Engineer: The target is a NUDIX hydrolase from Alphaproteobacteria.

Target sequence: MLERLATRLRFRFVARQSAIERQAGAIPYSLVDGQVAVLLVTSRRTGRWIFPKGGLMEGLTAHETAAQEALEEAGVEGTVADIPLGSWRTIKRRGVRVTPIEVDMFPLLVTHQHEEWIEKEQRRRHWAGLREARQLLHDPYLADLAMMLRDRV

Starting minibinder: RDELVRRLRAAADRAARDSDSSSGSSPRSARRAALLRRGADAVARGDDLENYSDEMLQLVIEVVHQQ

The two are predicted to dock like this:
């Protein structure tokens, strides 16, 4: 509650001082007996649980970028929606510099999970039910997106 | 549901055969077989996914995405 307010205020402050970087991310999910599980990855620097995301790629749409990041960071492929569920606003820190980023988040129904993938040695990959995802995800807005996804499936 | 249960049981049987191989037993294959059987039973009962253990959930999802 106070954490969500503080996060929004911090983003607004930083965004007034720096241009917002646009990114795309995937919410990878699977259905087990009709129940939603989501795939989380750890961030490379801080080890926090998030969804796969990255900067927009030349020649790709935002939803195609999201699918490519899921493949590279989490080792999964699937059917990615072309309309985001929502946009996650956060801050990227590089030393003393902070950049506000806005990440369009696209559901991705996983159809294939690779045993080897590009970032396997840099990130953990973990399937979670929605209650566990809410506990693990560093930013509660990401948990909100996972709950919205459940309502749609 | 019935197909996922069958696939989980088949995967458990394969893991059990691997753990009994004359070339050498693997404790991981025996544990994998046990978890896959528990997963099959959980799916057959219609258990809430939130009650799956973490390791069991990972294995069930592996089977969901196998052909």

Every structure and binding outcome here is a computed prediction, and none comes from an assay.

How do the binder mutations Gln58→Val and Ile61→Val together affect the favourability of binding?

Analyst: It is predicted to fall steeply. Both sit in the binder's third helix. Gln58 lies against the target's Trp127 and hydrogen-bonds to its backbone, whereas valine cannot make that bond and only grazes the target. Position 61 keeps Trp127 but trades the target's Val32 for Ser30. This candidate alone cannot apportion the blame.

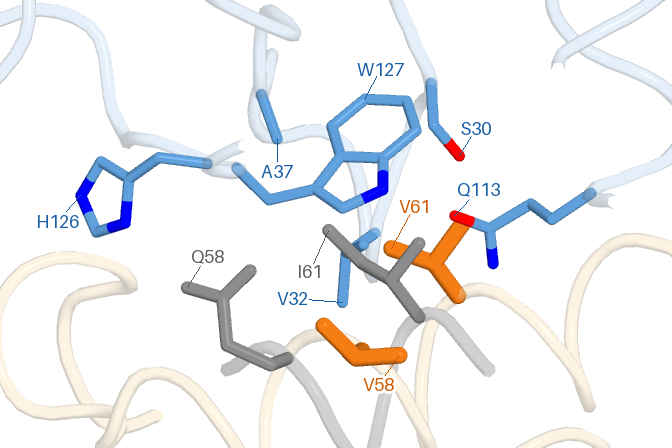
Gln58→Val and Ile61→Val near the target's Ser30, Val32 and Trp127, with old side chains gray, new ones orange and target residues blue. Throughout, dashed lines are the polar contacts of just the one model drawn; some don't hold up in repeat predictions, and the text doesn't count them.

Engineer: Is Ile61→Ala worth pursuing for binding?

Analyst: No, it is predicted to bind far worse than the starting design. Alanine still touches the target's Trp127 but no longer reaches Val32. A lone methyl group probably fills too little of this hydrophobic spot.

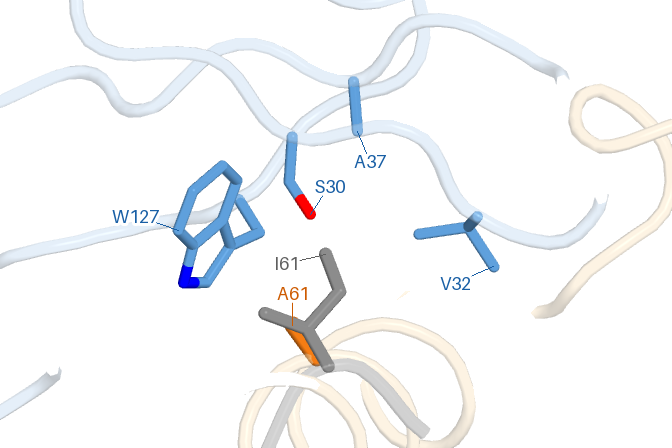
Ile61→Ala with the target's Ser30, Val32, Ala37 and Trp127.

Engineer: Could Leu49→Lys cost the binder some of its grip?

Analyst: Yes, the predicted grip loosens drastically. Leu49, in a binder loop, rests against the target's Val32 and Gln35 and bonds to Gln35 through its backbone. The lysine candidate cannot be placed reliably, so its contacts are unknown, but a charge plausibly suits this greasy patch poorly.

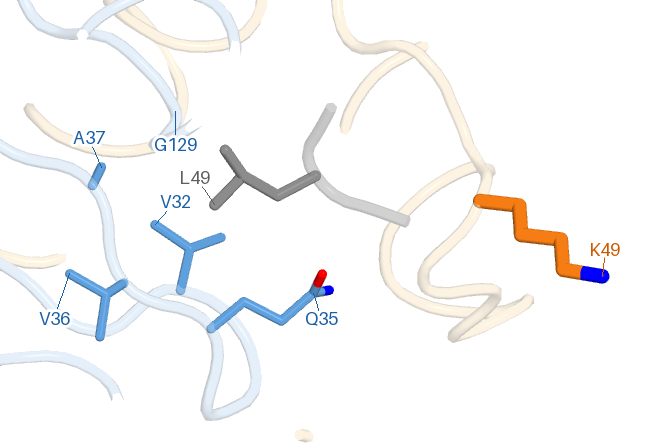
Leu49→Lys, laid onto the earlier design's pose, with the target's Val32, Gln35 and Ala37.

Engineer: Is Leu57→Val tolerated without loss of affinity?

Analyst: No, much of the predicted affinity is lost. Leu57, in the third helix, meets the target's Ala128, while valine touches Trp127 instead. Its shorter reach may be the problem, and valine also favours helices less than leucine does.

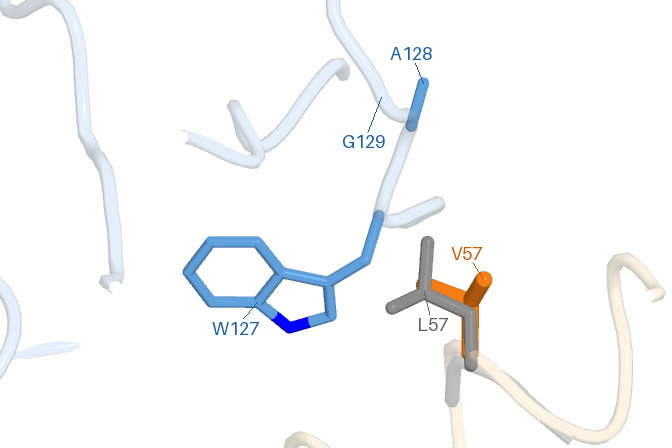
Leu57→Val with the target's Trp127, Ala128 and Gly129.

Engineer: Is the effect of Ile61→Val alone positive, negative or null?

Analyst: Positive, in the prediction, and this candidate becomes the running best. Valine keeps the target's Trp127 and gives up Val32, while the binder's Val43 gains contact with the target's Asp33 and its His65 with Trp127. Slightly less bulk may let the helix settle, where alanine removes too much. This also points to Gln58→Val as the damaging half of the first candidate.

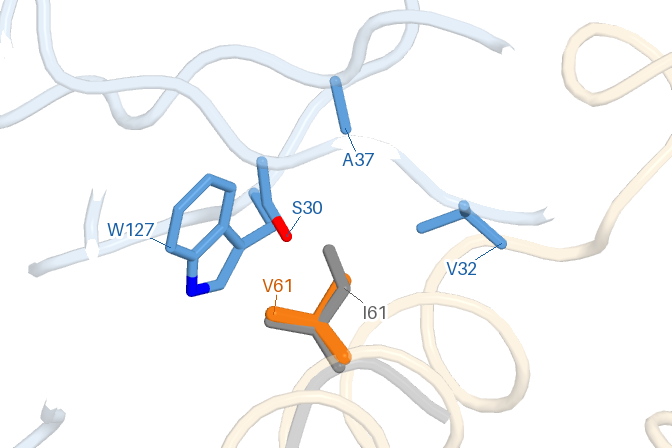
Ile61→Val with the target's Ser30, Val32, Ala37 and Trp127.

Engineer: What's the binding outcome of adding Glu50→Thr and Tyr52→Phe?

Analyst: A predicted reduction. The loop residue Glu50 lies along the target's Gly129, Leu130 and Arg131 and hydrogen-bonds to the backbone there. Threonine keeps only an Arg131 contact, without the bonds. Nearby, Phe52 loses tyrosine's faint touch on the target's Val32. The lost bonds look the likelier cause, though neither mutation is isolated.

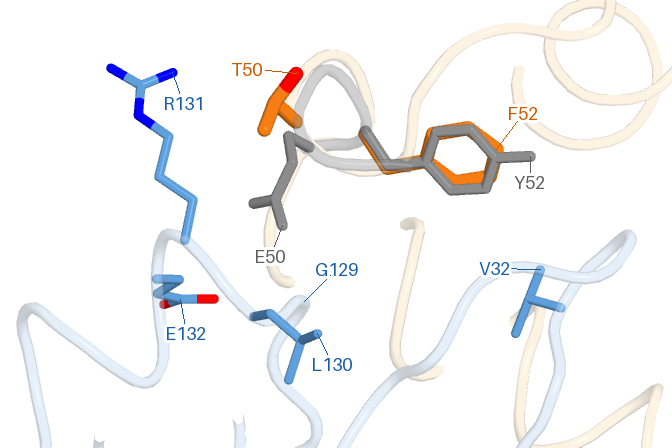
Glu50→Thr and Tyr52→Phe with the target's Val32, Gly129, Leu130 and Arg131.

Engineer: How does the favourability of binding respond to Leu4→Ile with Asp48→Leu?

Analyst: It goes down in the model. Position 4, in the first helix, loses marginal contact with the target's Val32 and Asp33, and loop position 48 skims Gln35 either way. The binder's Glu50, however, swaps its bonds to the backbone of Leu130 and Arg131 for a salt bridge with Arg131. That may be a poor exchange, and either mutation could be behind it.

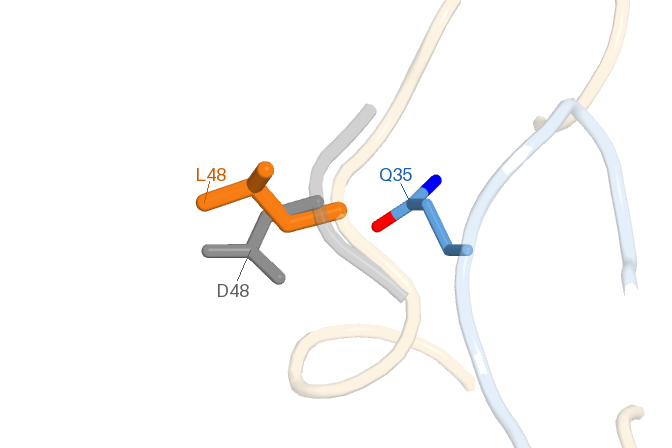
Asp48→Leu beside the target's Gln35.

Engineer: Is the candidate with Glu62→Arg and His65→Leu worth pursuing?

Analyst: Yes, it is predicted to bind better, and both mutations join Val61 in the running best. Along the third helix, Glu62 only brushes the target's Gln113, whereas arginine forms a salt bridge with Glu115, despite the target's positive Arg125 nearby. Leu65 gives up histidine's hydrogen bonds to Ser30 and Val110 and its contacts with Thr111 and Trp127, settling against Val110 and Gln113. Charge pairing, hydrophobic fit or both could explain the gain.

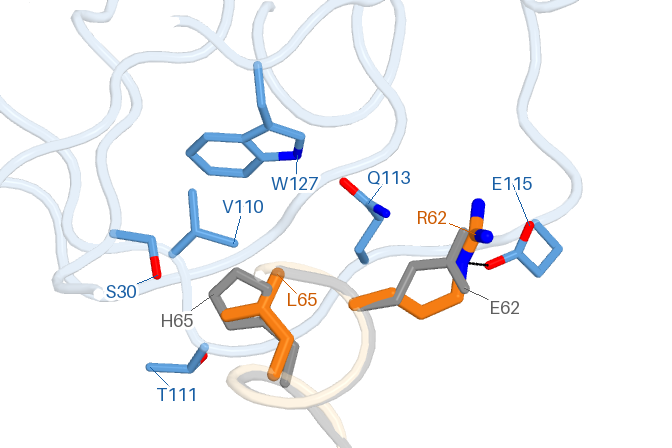
Glu62→Arg and His65→Leu with the target's Ser30, Val110, Gln113 and Glu115.

Engineer: Could Asp48→Pro weaken the grip?

Analyst: No, the computed grip stays about as before, so the running best stands. Proline, like aspartate, only skims the target's Gln35. The binder's Leu49 gains contact with Ala37 and Gly129, perhaps offsetting the loss of part of Glu50's hold, which still includes a bond to the Arg131 backbone.

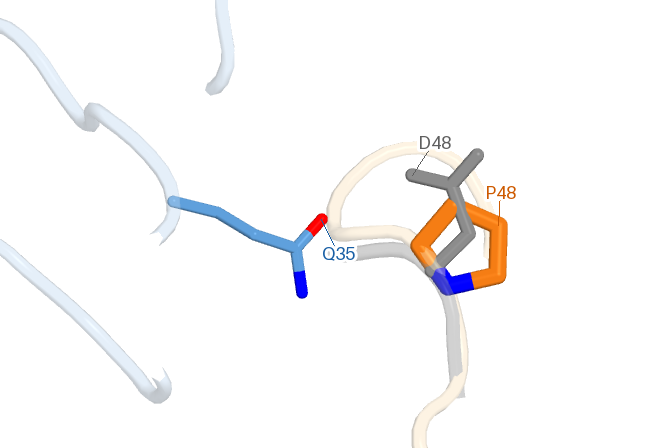
Asp48→Pro beside the target's Gln35.

Engineer: Are Val64→Leu and Gln67→Asn tolerated without loss of affinity?

Analyst: Yes, with predicted affinity essentially unchanged. Late in the third helix, leucine firms up a faint contact with the target's Val32. At the binder's tip, asparagine replaces a light touch on Thr111 with a hydrogen bond to His112. These extra contacts bring no clear benefit, and neither mutation is kept.

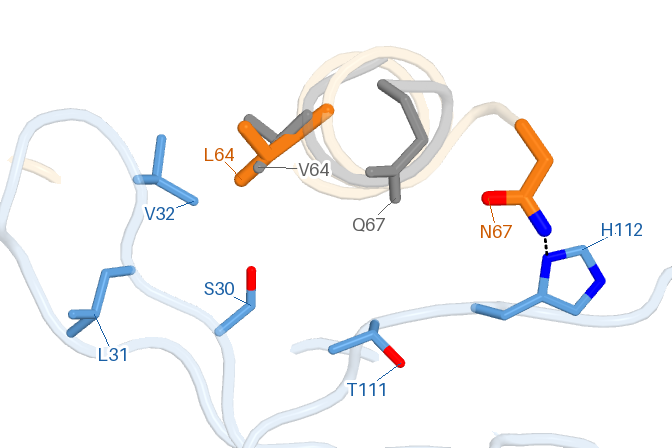
Val64→Leu and Gln67→Asn with the target's Val32, Thr111 and His112.

Engineer: Is the effect of Leu65→Phe with Gln67→Leu positive, negative or null?

Analyst: Strongly negative, as modelled. Phenylalanine keeps the target's Val110 and Gln113 and adds Thr111 and Trp127, while Leu67 loses glutamine's slight contact with Thr111. The contacts don't explain the drop. The ring may be an awkward fit, but the two mutations aren't separated.

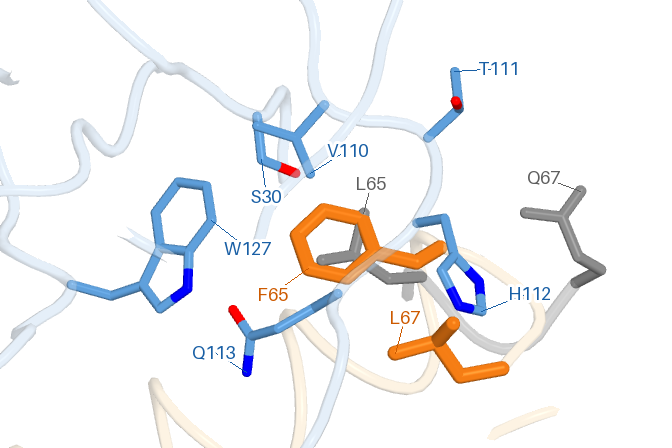
Leu65→Phe and Gln67→Leu with the target's Val110, Thr111, Gln113 and Trp127.

Engineer: What's the binding outcome of Ala10→Glu with Ala15→Tyr?

Analyst: No meaningful shift is predicted, so neither is kept. Both lie in the first helix and make no lasting contact with the target before or after, which probably leaves the new charge and ring with nothing to engage.

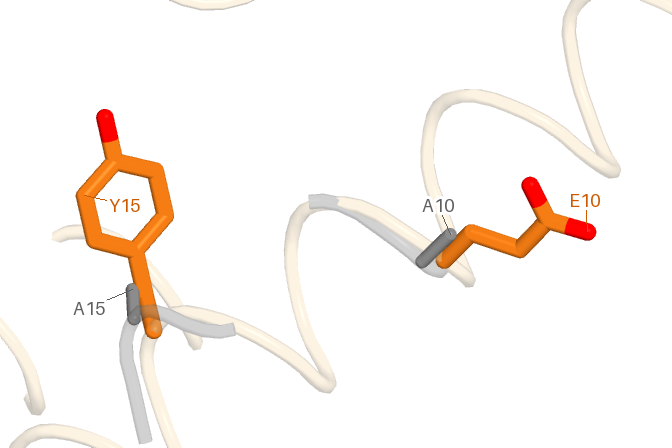
Ala10→Glu and Ala15→Tyr, with no target residue close enough to draw.

Engineer: How is the favourability of binding affected by Gly24→Pro with Asp48→Pro?

Analyst: It is predicted to be about the same, and the running best stays. Loop position 24 doesn't engage the target with either residue. Pro48 again skims the target's Gln35, with the same shifts at the binder's Leu49 and Glu50, so stiffening the other loop seems to add nothing.

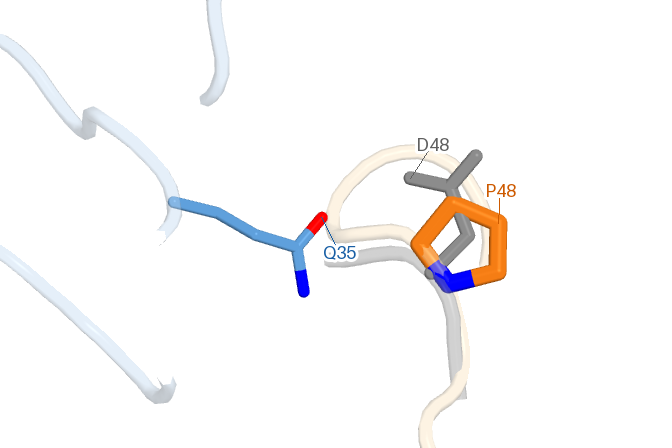
Asp48→Pro beside the target's Gln35.

Engineer: Is Gln58→Phe worth pursuing?

Analyst: No, it is expected to bind far worse. The ring lies against the target's Trp127 and Gln113 but, like valine, cannot hydrogen-bond to the Trp127 backbone. The binder's Glu50 also loses a bond to Arg131. With small and large nonpolar replacements both faring badly, glutamine's amide appears to be what counts.

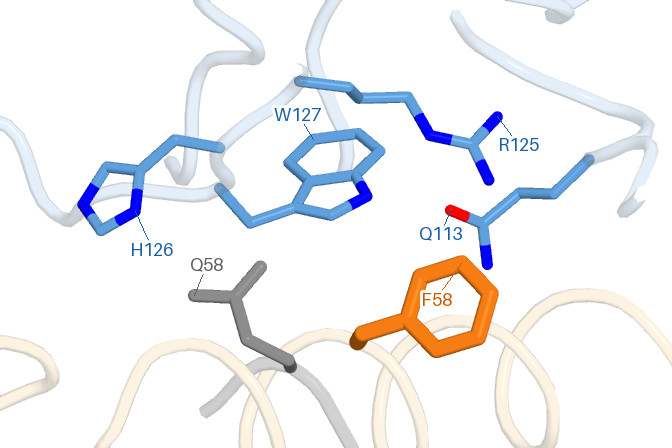
Gln58→Phe with the target's Gln113, His126 and Trp127.

Engineer: Could Ser21→Ala cost any grip?

Analyst: No, the predicted grip holds about steady. This loop position has no stable contact with the target either way, so removing the hydroxyl breaks no interface bond. The running best keeps serine.

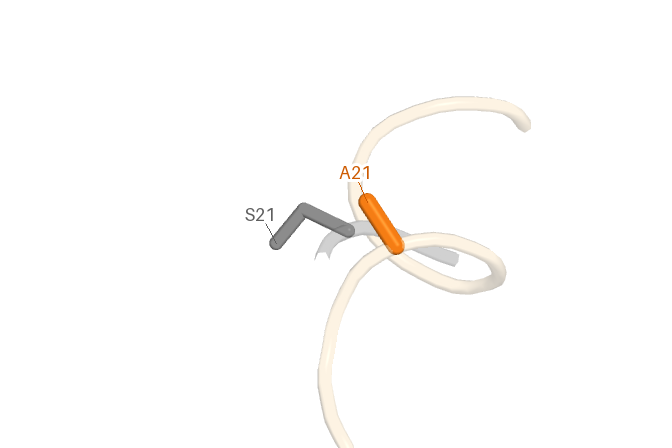
Ser21→Ala, with no target residue close enough to draw.

Engineer: Is Leu49→Tyr tolerated without loss of affinity?

Analyst: No, predicted affinity falls sharply. Tyrosine keeps the backbone bond to the target's Gln35, reaches Val36, Ala37 and Gly129, and bonds to the backbone of Val36 and Leu130. Yet it leaves Val32, and the binder's Asp47 loses its backbone bond to Gln35. Taken with lysine, this suggests that the site prefers a compact, wholly nonpolar side chain.

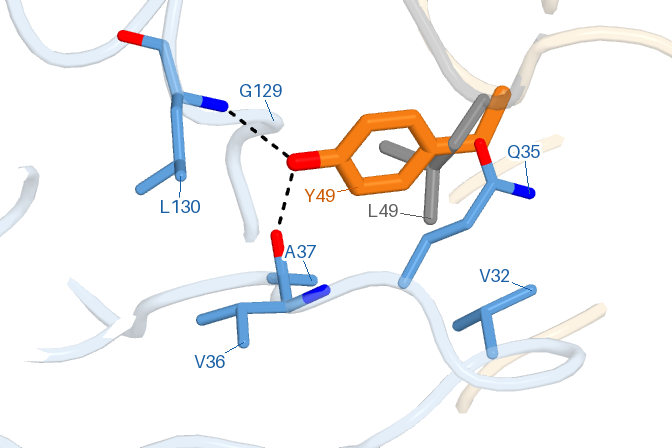
Leu49→Tyr with the target's Val32, Gln35, Val36, Ala37 and Leu130.

Engineer: Is the effect of Gln66→Ser positive, negative or null?

Analyst: Essentially null, by prediction, so it isn't kept. At the end of the third helix, neither side chain holds a contact with the target, so shortening it presumably matters little.

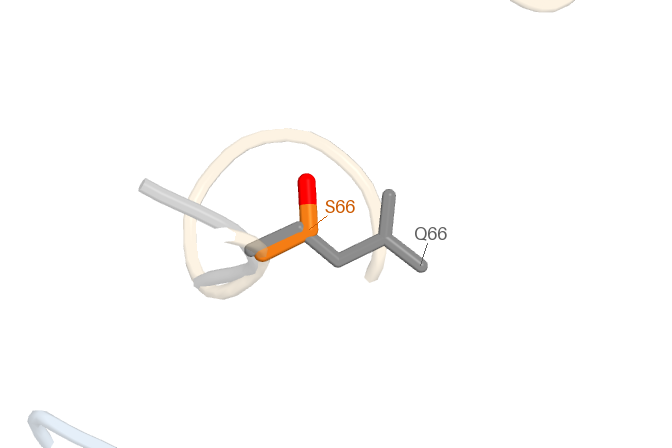
Gln66→Ser, with no target residue close enough to draw.

Engineer: Which design comes out best overall?

Analyst: The one carrying Ile61→Val, Glu62→Arg and His65→Leu. It is predicted to bind better than the starting design, with a confidently modelled interface.

Final sequence: RDELVRRLRAAADRAARDSDSSSGSSPRSARRAALLRRGADAVARGDDLENYSDEMLQLVVRVVLQQ

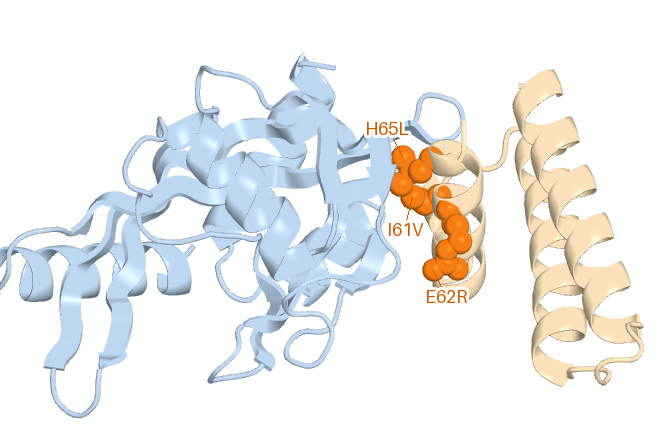
The whole final complex, with the target pale blue, the binder pale orange and the side chains that differ from the start as orange spheres.

Engineer: What does this target want from a binder?

Analyst: The predictions favour an interface carried by the binder's third helix and the loop before it. In the loop, they favour leucine at 49 against the target's Val32 and Gln35, backbone bonds from 47 and 49 to Gln35, and glutamate at 50 bonding to the backbone of Leu130 and Arg131.

In the helix, they favour leucine at 57 against Ala128, glutamine at 58 bonding to the Trp127 backbone, and valine at 61 against Trp127. Arginine at 62, facing Glu115, and leucine at 65, against Val110, are supported only as a pair.

They argue against lysine or tyrosine at 49, valine at 57, nonpolar replacements at 58 and alanine at 61, and less certainly against threonine at 50 and phenylalanine at 65. The changes tried away from the interface make little predicted difference, and at the interface, fit seems to matter more than added contacts.